# Substitutions in a nanobody designed against interleukin-1 beta

The starting design is a 115-residue nanobody whose three binding loops, CDR1 to CDR3, rest on interleukin-1 beta from the brushtail possum, Trichosurus vulpecula. All structures are modelled, and all binding effects are predicted from them rather than measured.

Target sequence: IYESDSSFRLVSSQDCTIQDINQKCLALSKASELRALHLNGRNISQQVIFSMKYLLGDIGSQKTHVVLCIKKNNLYLSCVRRGEKPILQLEQIANFPSINVEKRFIFNKVEINNTTEFESAEYPNWYISTSQMDEQPVFLGNIRGGKDITDFILADF

Starting design: QLQLVESGGGLVQAGGSMRLSCAASRNVAGYVMGWHRQAPGKQRELVAKILYGVPYYADSVKGRFTISRDNTKNTVYLQMNSLKVEDTAVYYCAARDPWSKPWYWGQGTQVTVSS

The predicted pose of the binder on its target:
Amino acid sequence: IYESDSSFRLVSSQDCTIQDINQKCLALSKASELRALHLNGRNISQQVIFSMKYLLGDIGSQKTHVVLCIKKNNLYLSCVRRGEKPILQLEQIANFPSINVEKRFIFNKVEINNTTEFESAEYPNWYISTSQMDEQPVFLGNIRGGKDITDFILADF
Amino acid sequence: QLQLVESGGGLVQAGGSMRLSCAASRNVAGYVMGWHRQAPGKQRELVAKILYGVPYYADSVKGRFTISRDNTKNTVYLQMNSLKVEDTAVYYCAARDPWSKPWYWGQGTQVTVSS
């Protein structure tokens, strides 16, 4: 029998849609890149559904830990280093583990006044961000309160 | 105002198949579209729902029922296969904007499965 140092394990999930506070929807491009864009009419169905997976394992923390999966595609938002700075990428994982969840997939979900921020657990002070400009990639940024958007609204269904 | 009109119900033998349709009066591409049913003396229950191409099913119908939608026609379908007497109910089309939350309901269509 092996002792396991399990830090994070999956305890529940909730499907939801996510928009930034400027009401840009999140959708996959033809190149499988997550982008934020204004959608209307029949195009609003291009939005992705997220499975937001809630984790347990950070004893003493008041933070809510989540994994974000684009449900239809099994694409997971992941924070990895590229050179000198972290980036946001999508990883396709068919059988995501329910125990020993790797930190690159973990976001600290912080709710303030009915909006939500997602901070990388691996890279403190780096947040899921969108551009003010339409049809730009969702990215990791390290500036809160600047011109890039770090606040999101969620709808369960 | 959003209006939903169901069609396709009726009488069918156990083991048979039936397809329900629900026509919406306007664009519903951004709506959760679904089917609920109510058997005599029971509470209305979710059968299936679909949003942005992702379907969801009650455990009692998984593998037998298929929900689909054609957004160009503002129509949602429920294909029901391997029907059981327990599937007998009034079937209601339902729609909900995920952001505003109130449900819109059709008048219902009776499905009767005889043994």

Numbering runs sequentially along each chain, not by an antibody scheme. In CDR1, Asn27 hydrogen-bonds to the backbone of target Gly41, and Ala29 lies against target Arg42, which also bonds to the nanobody's framework at Asn71 and Asn74. Binder Val32, Leu51, Val54 and Tyr56 cover a largely hydrophobic patch around target Ile49 and Phe157. In CDR2, Tyr52 hydrogen-bonds to target Gln47, while Trp99 of CDR3 lies across target strands.

## Alanine 29 to aspartate and serine 100 to alanine

Against the starting design, alanine 29 to aspartate with serine 100 to alanine is predicted to bind slightly more strongly. Binder Asp29 stays against target Arg42 and adds a salt bridge, although framework Asn74 loses its hydrogen bond to that arginine. Position 100 in CDR3 makes no lasting contact either way, so the charge pair is the likelier, though unproven, cause. This variant becomes the template, the best design so far and the basis for further substitutions.

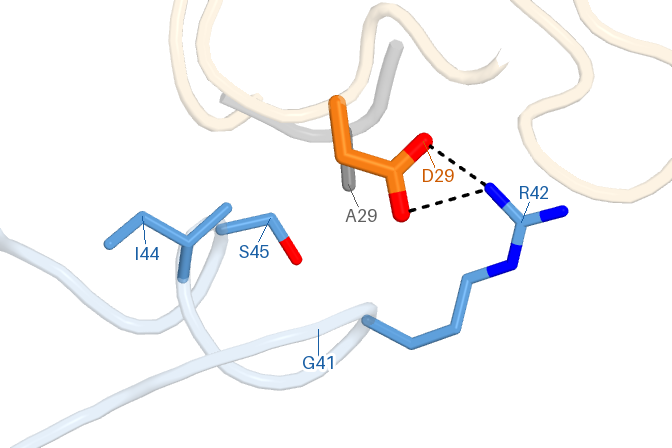
Alanine 29 to aspartate, with the old side chain gray, the new one orange, and target Gly41, Arg42, Ile44 and Ser45 blue. Only one of the repeated predictions is pictured each time, with dashes for its possible hydrogen bonds; the text counts only contacts that most of the models share.

## Proline 102 to aspartate

Built from the template, the proline 102 to aspartate variant is the stronger predicted binder. Neither side chain at this CDR3 position steadily touches the target, so the contacts do not explain the gain. Asp102 is carried forward.

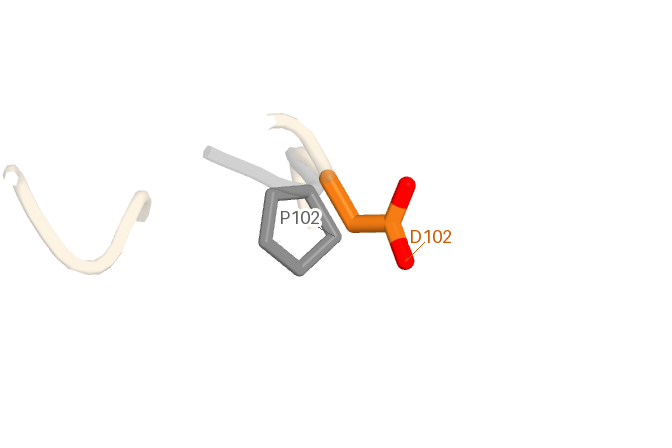
Proline 102 to aspartate, with no target residue near enough to draw.

## Tyrosine 52 to serine and tryptophan 99 to glutamine

The computed binding outlook for tyrosine 52 to serine with tryptophan 99 to glutamine is strongly negative. In the template, Tyr52 rests on target Ser45, Gln47 and Ile49, and Trp99 covers target Thr17, Gln19 and Ile153 through Ala155. With smaller polar groups replacing both rings, the nanobody cannot be placed reliably. Neither substitution is kept.

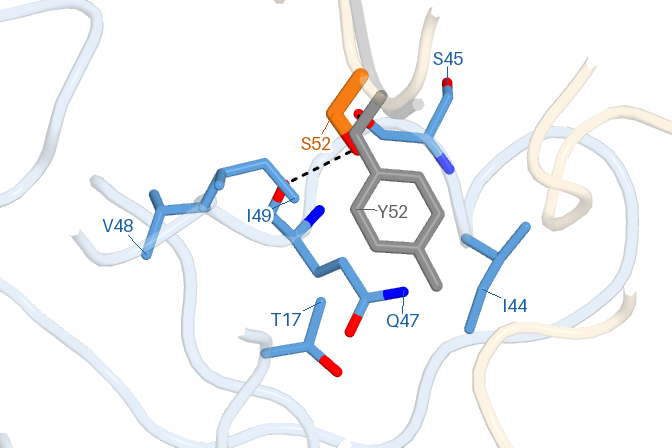
Tyrosine 52 to serine, near target Ser45, Gln47 and Ile49.

## Arginine 96 to histidine

Relative to the template, arginine 96 to histidine gives weaker predicted binding. Arg96 in CDR3 hydrogen-bonds to the backbone of target Asp156, whereas histidine, probably too short, makes no steady contact. Binder Lys49 also loses its bond to the backbone of target Phe157. Added contacts from binder Tyr52 and Tyr56 do not compensate, and arginine stays.

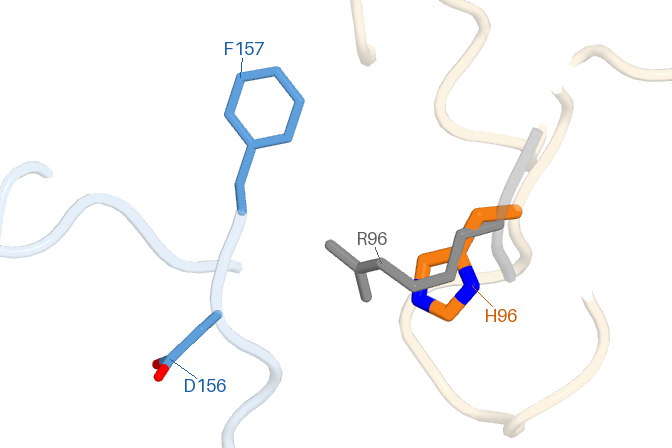
Arginine 96 to histidine, beside target Asp156 and Phe157.

## Tyrosine 52 to asparagine and tryptophan 99 to phenylalanine

The variant combining tyrosine 52 to asparagine with tryptophan 99 to phenylalanine is a far weaker predicted binder than the template. It removes the ring beside target Gln47 and shrinks the one over target Ile153, and no dependable binding position emerges. Either change could be responsible, and both are dropped.

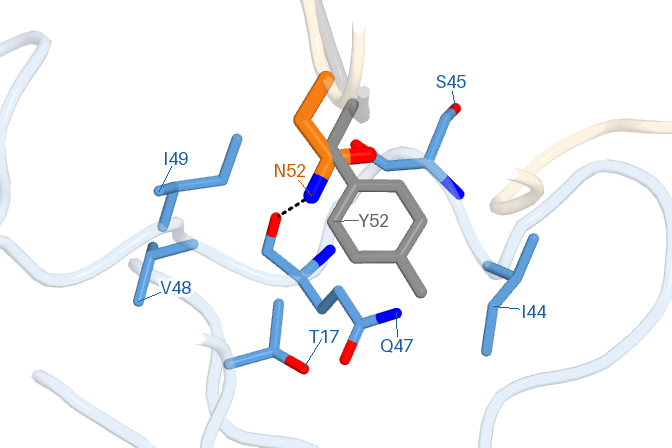
Tyrosine 52 to asparagine, near target Ser45, Gln47 and Ile49.

## Tyrosine 52 to histidine

For tyrosine 52 to histidine, the predicted effect on binding is strongly negative, and the template stands. The modelled complex becomes uncertain. Although aromatic and able to hydrogen-bond, histidine is shorter and more polar, and may be unable both to cover target Ile49 and to reach target Gln47.

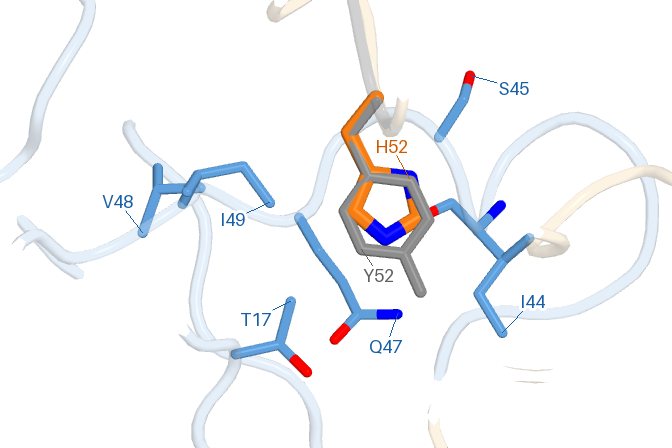
Tyrosine 52 to histidine, near target Ser45, Gln47 and Ile49.

## Asparagine 27 to glutamate

Compared with the template, asparagine 27 to glutamate is predicted to bind more strongly. Asn27 in CDR1 only grazes target Arg42, but the longer, negatively charged glutamate lies against it and forms a salt bridge. Framework Asn74 also regains its hydrogen bond there. The arginine appears to welcome another acidic partner, and Glu27 joins the template.

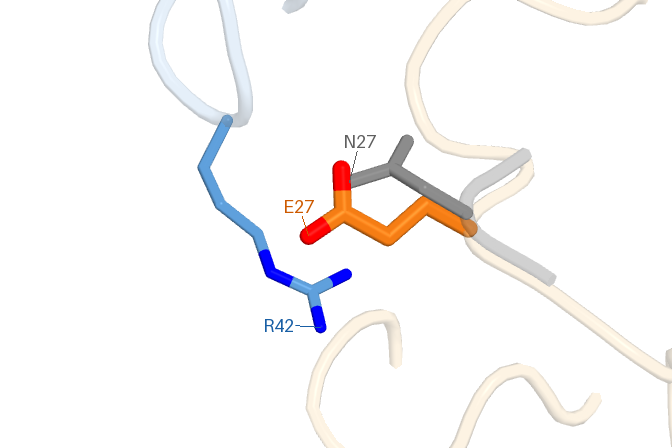
Asparagine 27 to glutamate, beside target Arg42.

## Glycine 30 to glutamate

Made from the updated template, the glycine 30 to glutamate variant is the weaker predicted binder and is set aside. The new CDR1 side chain rests on target Ile44, which glycine hardly reaches. However, binder Asn74 loses its bond to target Arg42, and binder Trp99 leaves target Thr17. Making room for a side chain may shift the nanobody.

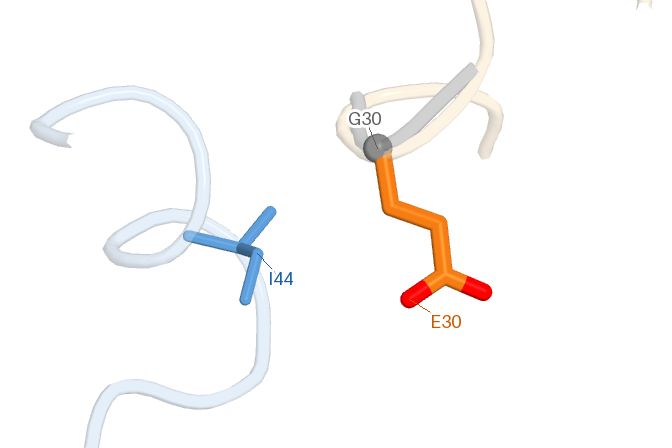
Glycine 30 to glutamate, beside target Ile44.

## Proline 98 to alanine and tryptophan 99 to serine

The modelled binding outlook for proline 98 to alanine with tryptophan 99 to serine is negative. Binder position 98 only brushes the target with either residue, while Ser99 keeps none of tryptophan's broad contact with the strands. The missing ring is a plausible cause, though its effect is not isolated. The template is unchanged.

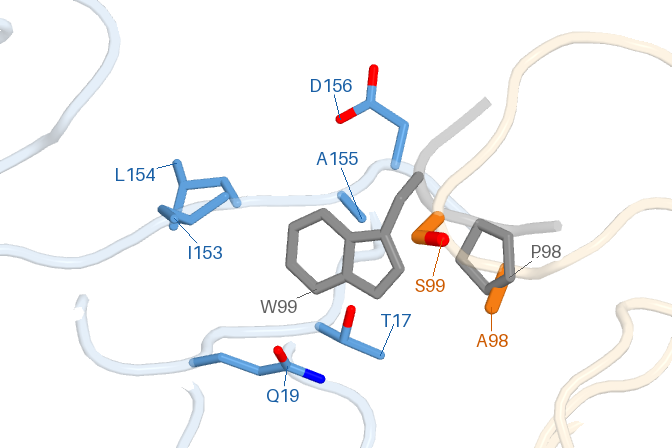
Proline 98 to alanine and tryptophan 99 to serine, near target Thr17, Gln19 and Ile153 through Asp156.

## Aspartate 29 to tyrosine

Against the template, aspartate 29 to tyrosine gives far weaker predicted binding. Tyrosine touches target Gly41 and Arg42 but cannot form the salt bridge. Binder Glu27 also loses its packing against that arginine, and framework Asn71 and Asn74 lose their hydrogen bonds to it. Despite new contacts with target Ser45 and Phe157, the bulky neutral ring seems to upset this network, so aspartate stays.

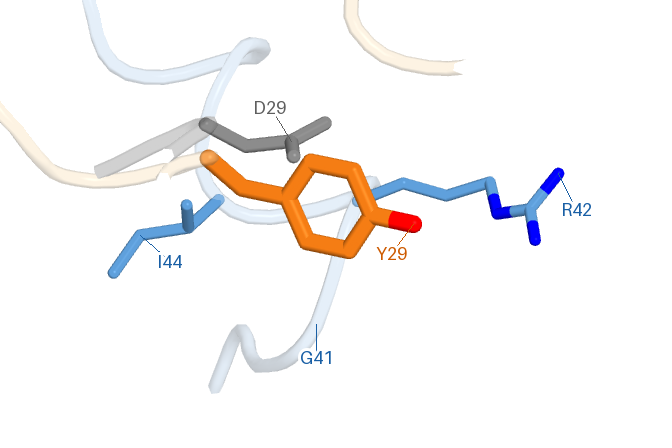
Aspartate 29 to tyrosine, near target Gly41, Arg42 and Ile44.

## Arginine 96 to tryptophan

The arginine 96 to tryptophan variant is expected to bind far more weakly than the template and is discarded. It has no reliable placement on the target. A broad, rigid ring probably cannot mimic the flexible arginine's reach to the backbone of target Asp156.

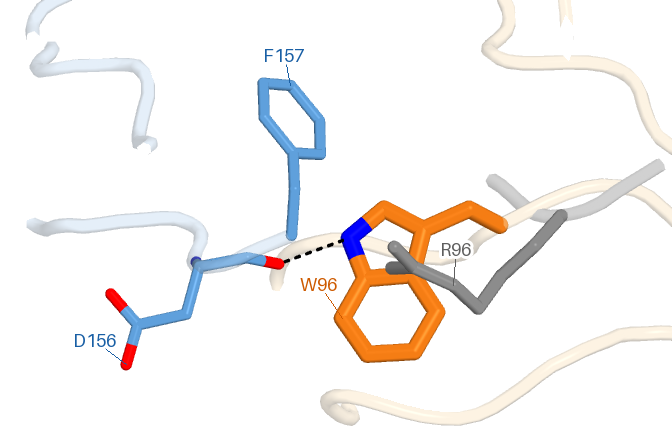
Arginine 96 to tryptophan, beside target Asp156 and Phe157.

## Tyrosine 52 to asparagine

For tyrosine 52 to asparagine alone, the computed binding outlook is strongly negative. Even with binder Trp99 intact, no convincing complex forms. The small amide presumably cannot fill the ring's place against target Ser45, Gln47 and Ile49, and tyrosine is retained.

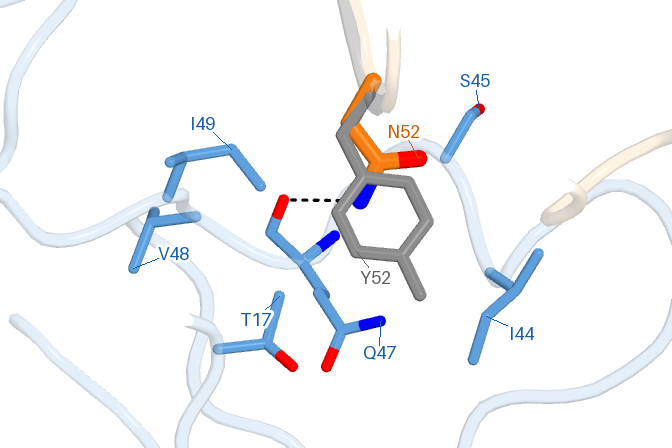
Tyrosine 52 to asparagine, near target Thr17, Ser45, Gln47 and Ile49.

## Valine 54 to aspartate

Relative to the template, valine 54 to aspartate is predicted to bind far more weakly. Val54 in CDR2 sits against target Ile49, whereas the variant's position is uncertain. Placing a charge against that hydrocarbon side chain is probably costly, and valine remains.

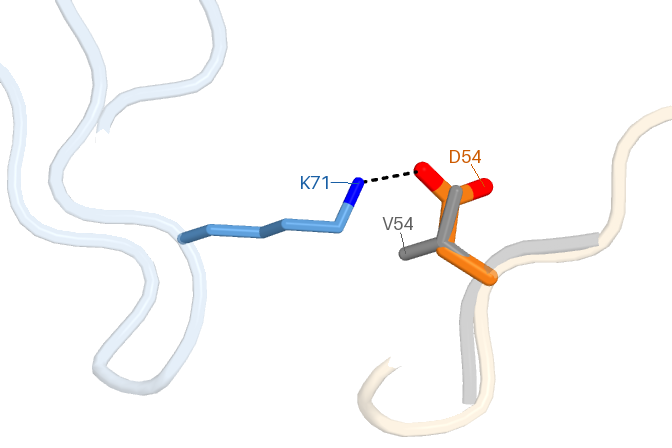
Valine 54 to aspartate with target Lys71, the old binder overlaid on the new pose.

## Aspartate 29 to methionine and lysine 49 to isoleucine

The variant pairing aspartate 29 to methionine with lysine 49 to isoleucine is a far weaker predicted binder than the template. These nonpolar side chains can supply neither the salt bridge to target Arg42 nor lysine's hydrogen bond from CDR2 to the backbone of target Phe157. No trustworthy arrangement emerges, the effects cannot be separated, and neither substitution is kept.

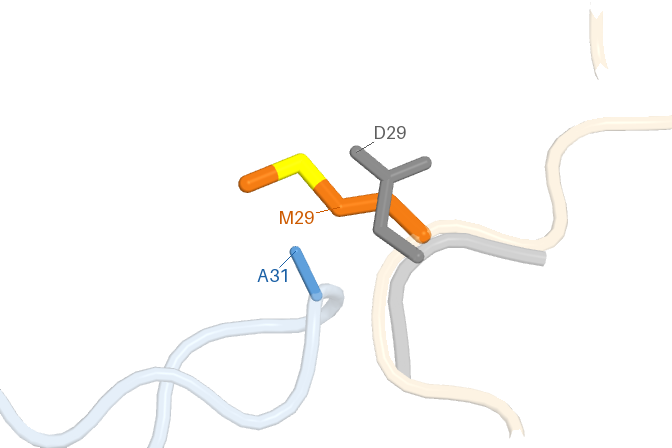
Aspartate 29 to methionine with target Ala31, the old binder overlaid on the new pose.

## Tyrosine 52 to phenylalanine

The predicted effect of tyrosine 52 to phenylalanine on binding is negative. The ring keeps its neighbours and also touches target Thr17, but without the hydroxyl it cannot hydrogen-bond to target Gln47. Binder Arg96 loses its bond to target Asp156, and binder Trp99 its contact with target Thr17. The ring thus appears to seat the loop and the hydroxyl to secure it. Tyrosine stays.

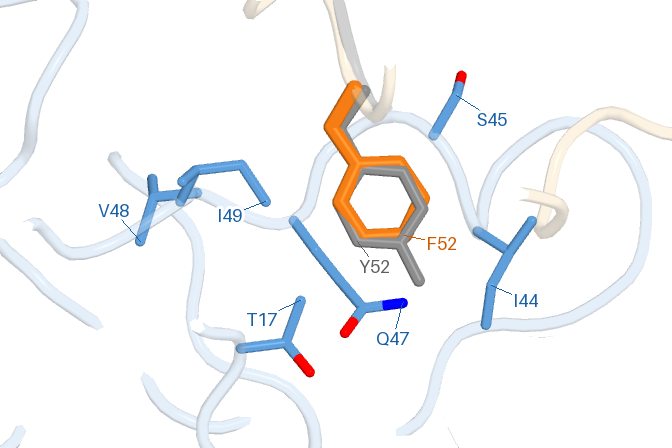
Tyrosine 52 to phenylalanine, near target Thr17, Ser45, Gln47 and Ile49.

## Aspartate 29 to tyrosine and valine 54 to methionine

Compared with the template, aspartate 29 to tyrosine with valine 54 to methionine gives far weaker predicted binding and is rejected. The pair removes a charge beside target Arg42 and lengthens the side chain facing target Ile49, leaving the complex poorly defined. Because binder Tyr29 is already very unfavorable alone, little can be concluded about methionine.

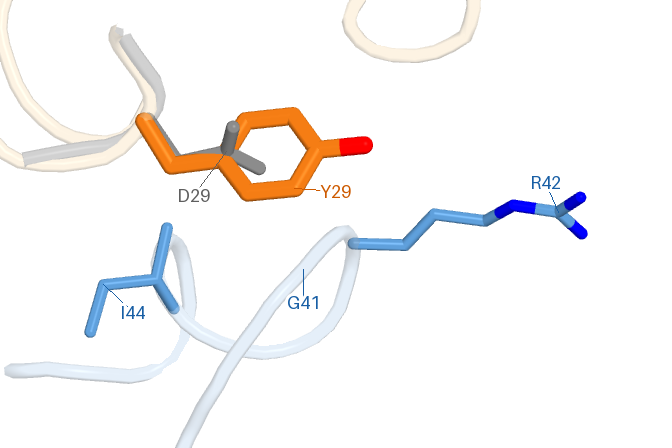
Aspartate 29 to tyrosine with target Gly41, Arg42 and Ile44, the old binder overlaid on the new pose.

## Leucine 51 to aspartate

Built from the template, the leucine 51 to aspartate variant is by far the weaker predicted binder. Leu51 in CDR2 spans target Ile49 and Phe157, and with aspartate the nanobody finds no clear seat. A carboxylate is probably ill suited to this hydrophobic patch, so leucine is kept.

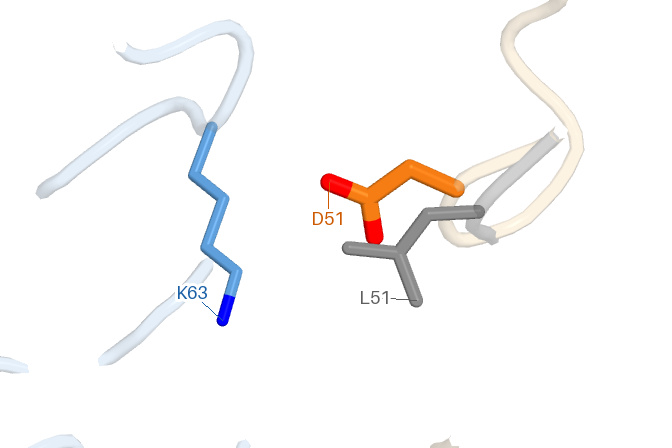
Leucine 51 to aspartate with target Lys63, the old binder overlaid on the new pose.

## Tyrosine 52 to glycine

The computed binding outlook for tyrosine 52 to glycine is strongly negative. Glycine has no side chain to cover target Ile49 or bond to target Gln47, and it may also loosen CDR2. The binding position becomes uncertain, and the template stands.

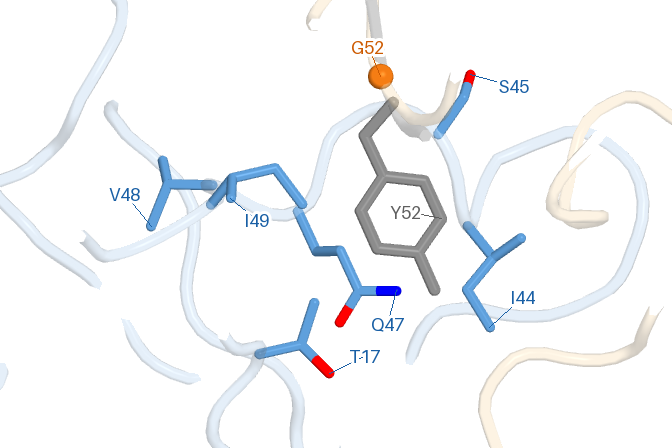
Tyrosine 52 to glycine, near target Ser45, Gln47 and Ile49.

## Proline 98 to alanine and tryptophan 99 to phenylalanine

Against the template, proline 98 to alanine with tryptophan 99 to phenylalanine is predicted to bind far more weakly and is not adopted. Binder Ala98 remains marginal, while Phe99 holds target Gln19, Ile153 and Ala155 but misses target Thr17 and Leu154. Binder Tyr56 gains bonds to target Asp15 and Lys71, yet at target Arg42, binder Glu27 and Asp29 lose their packing and Asp29 its salt bridge. Serine at position 99, also paired with Ala98, costs less, which suggests a wider shift of the interface beyond the loss of ring area.

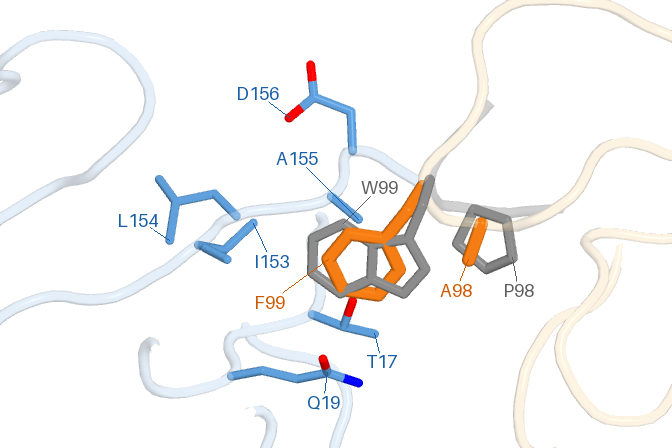
Proline 98 to alanine and tryptophan 99 to phenylalanine, near target Thr17, Gln19 and Ile153 through Asp156.

## The resulting design

The best design carries asparagine 27 to glutamate, alanine 29 to aspartate, serine 100 to alanine and proline 102 to aspartate. It is predicted to bind far more strongly than the starting design, and its interface is modelled with moderate confidence.

Final design: QLQLVESGGGLVQAGGSMRLSCAASREVDGYVMGWHRQAPGKQRELVAKILYGVPYYADSVKGRFTISRDNTKNTVYLQMNSLKVEDTAVYYCAARDPWAKDWYWGQGTQVTVSS

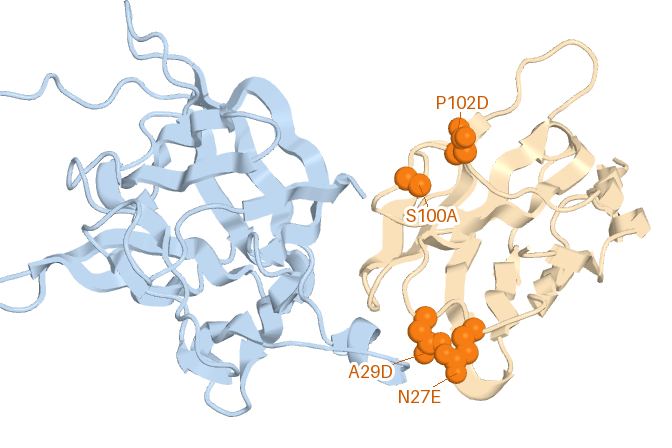
The whole final complex, with the target pale blue, the binder pale orange and the substituted side chains as orange spheres.

## What the target asks of a binder

The predictions favor acidic side chains at binder positions 27 and 29, paired with target Arg42. In CDR2, they favor hydrophobic Leu51 and Val54 on the patch around target Ile49, and tyrosine at 52 for both its ring and its bond to target Gln47. In CDR3, they favor Arg96 reaching the target backbone and, for reasons the contacts do not reveal, Asp102. Binder Trp99 over the strands and Lys49 beside target Phe157 also seem worth keeping, although neither is tested alone.

The predictions disfavor aspartate at binder positions 51 and 54, every tested replacement of Tyr52, and aromatic rings at 29 or 96. They also disfavor glutamate in place of binder Gly30, which suggests that negative charge helps in CDR1 where it can meet the target's arginine.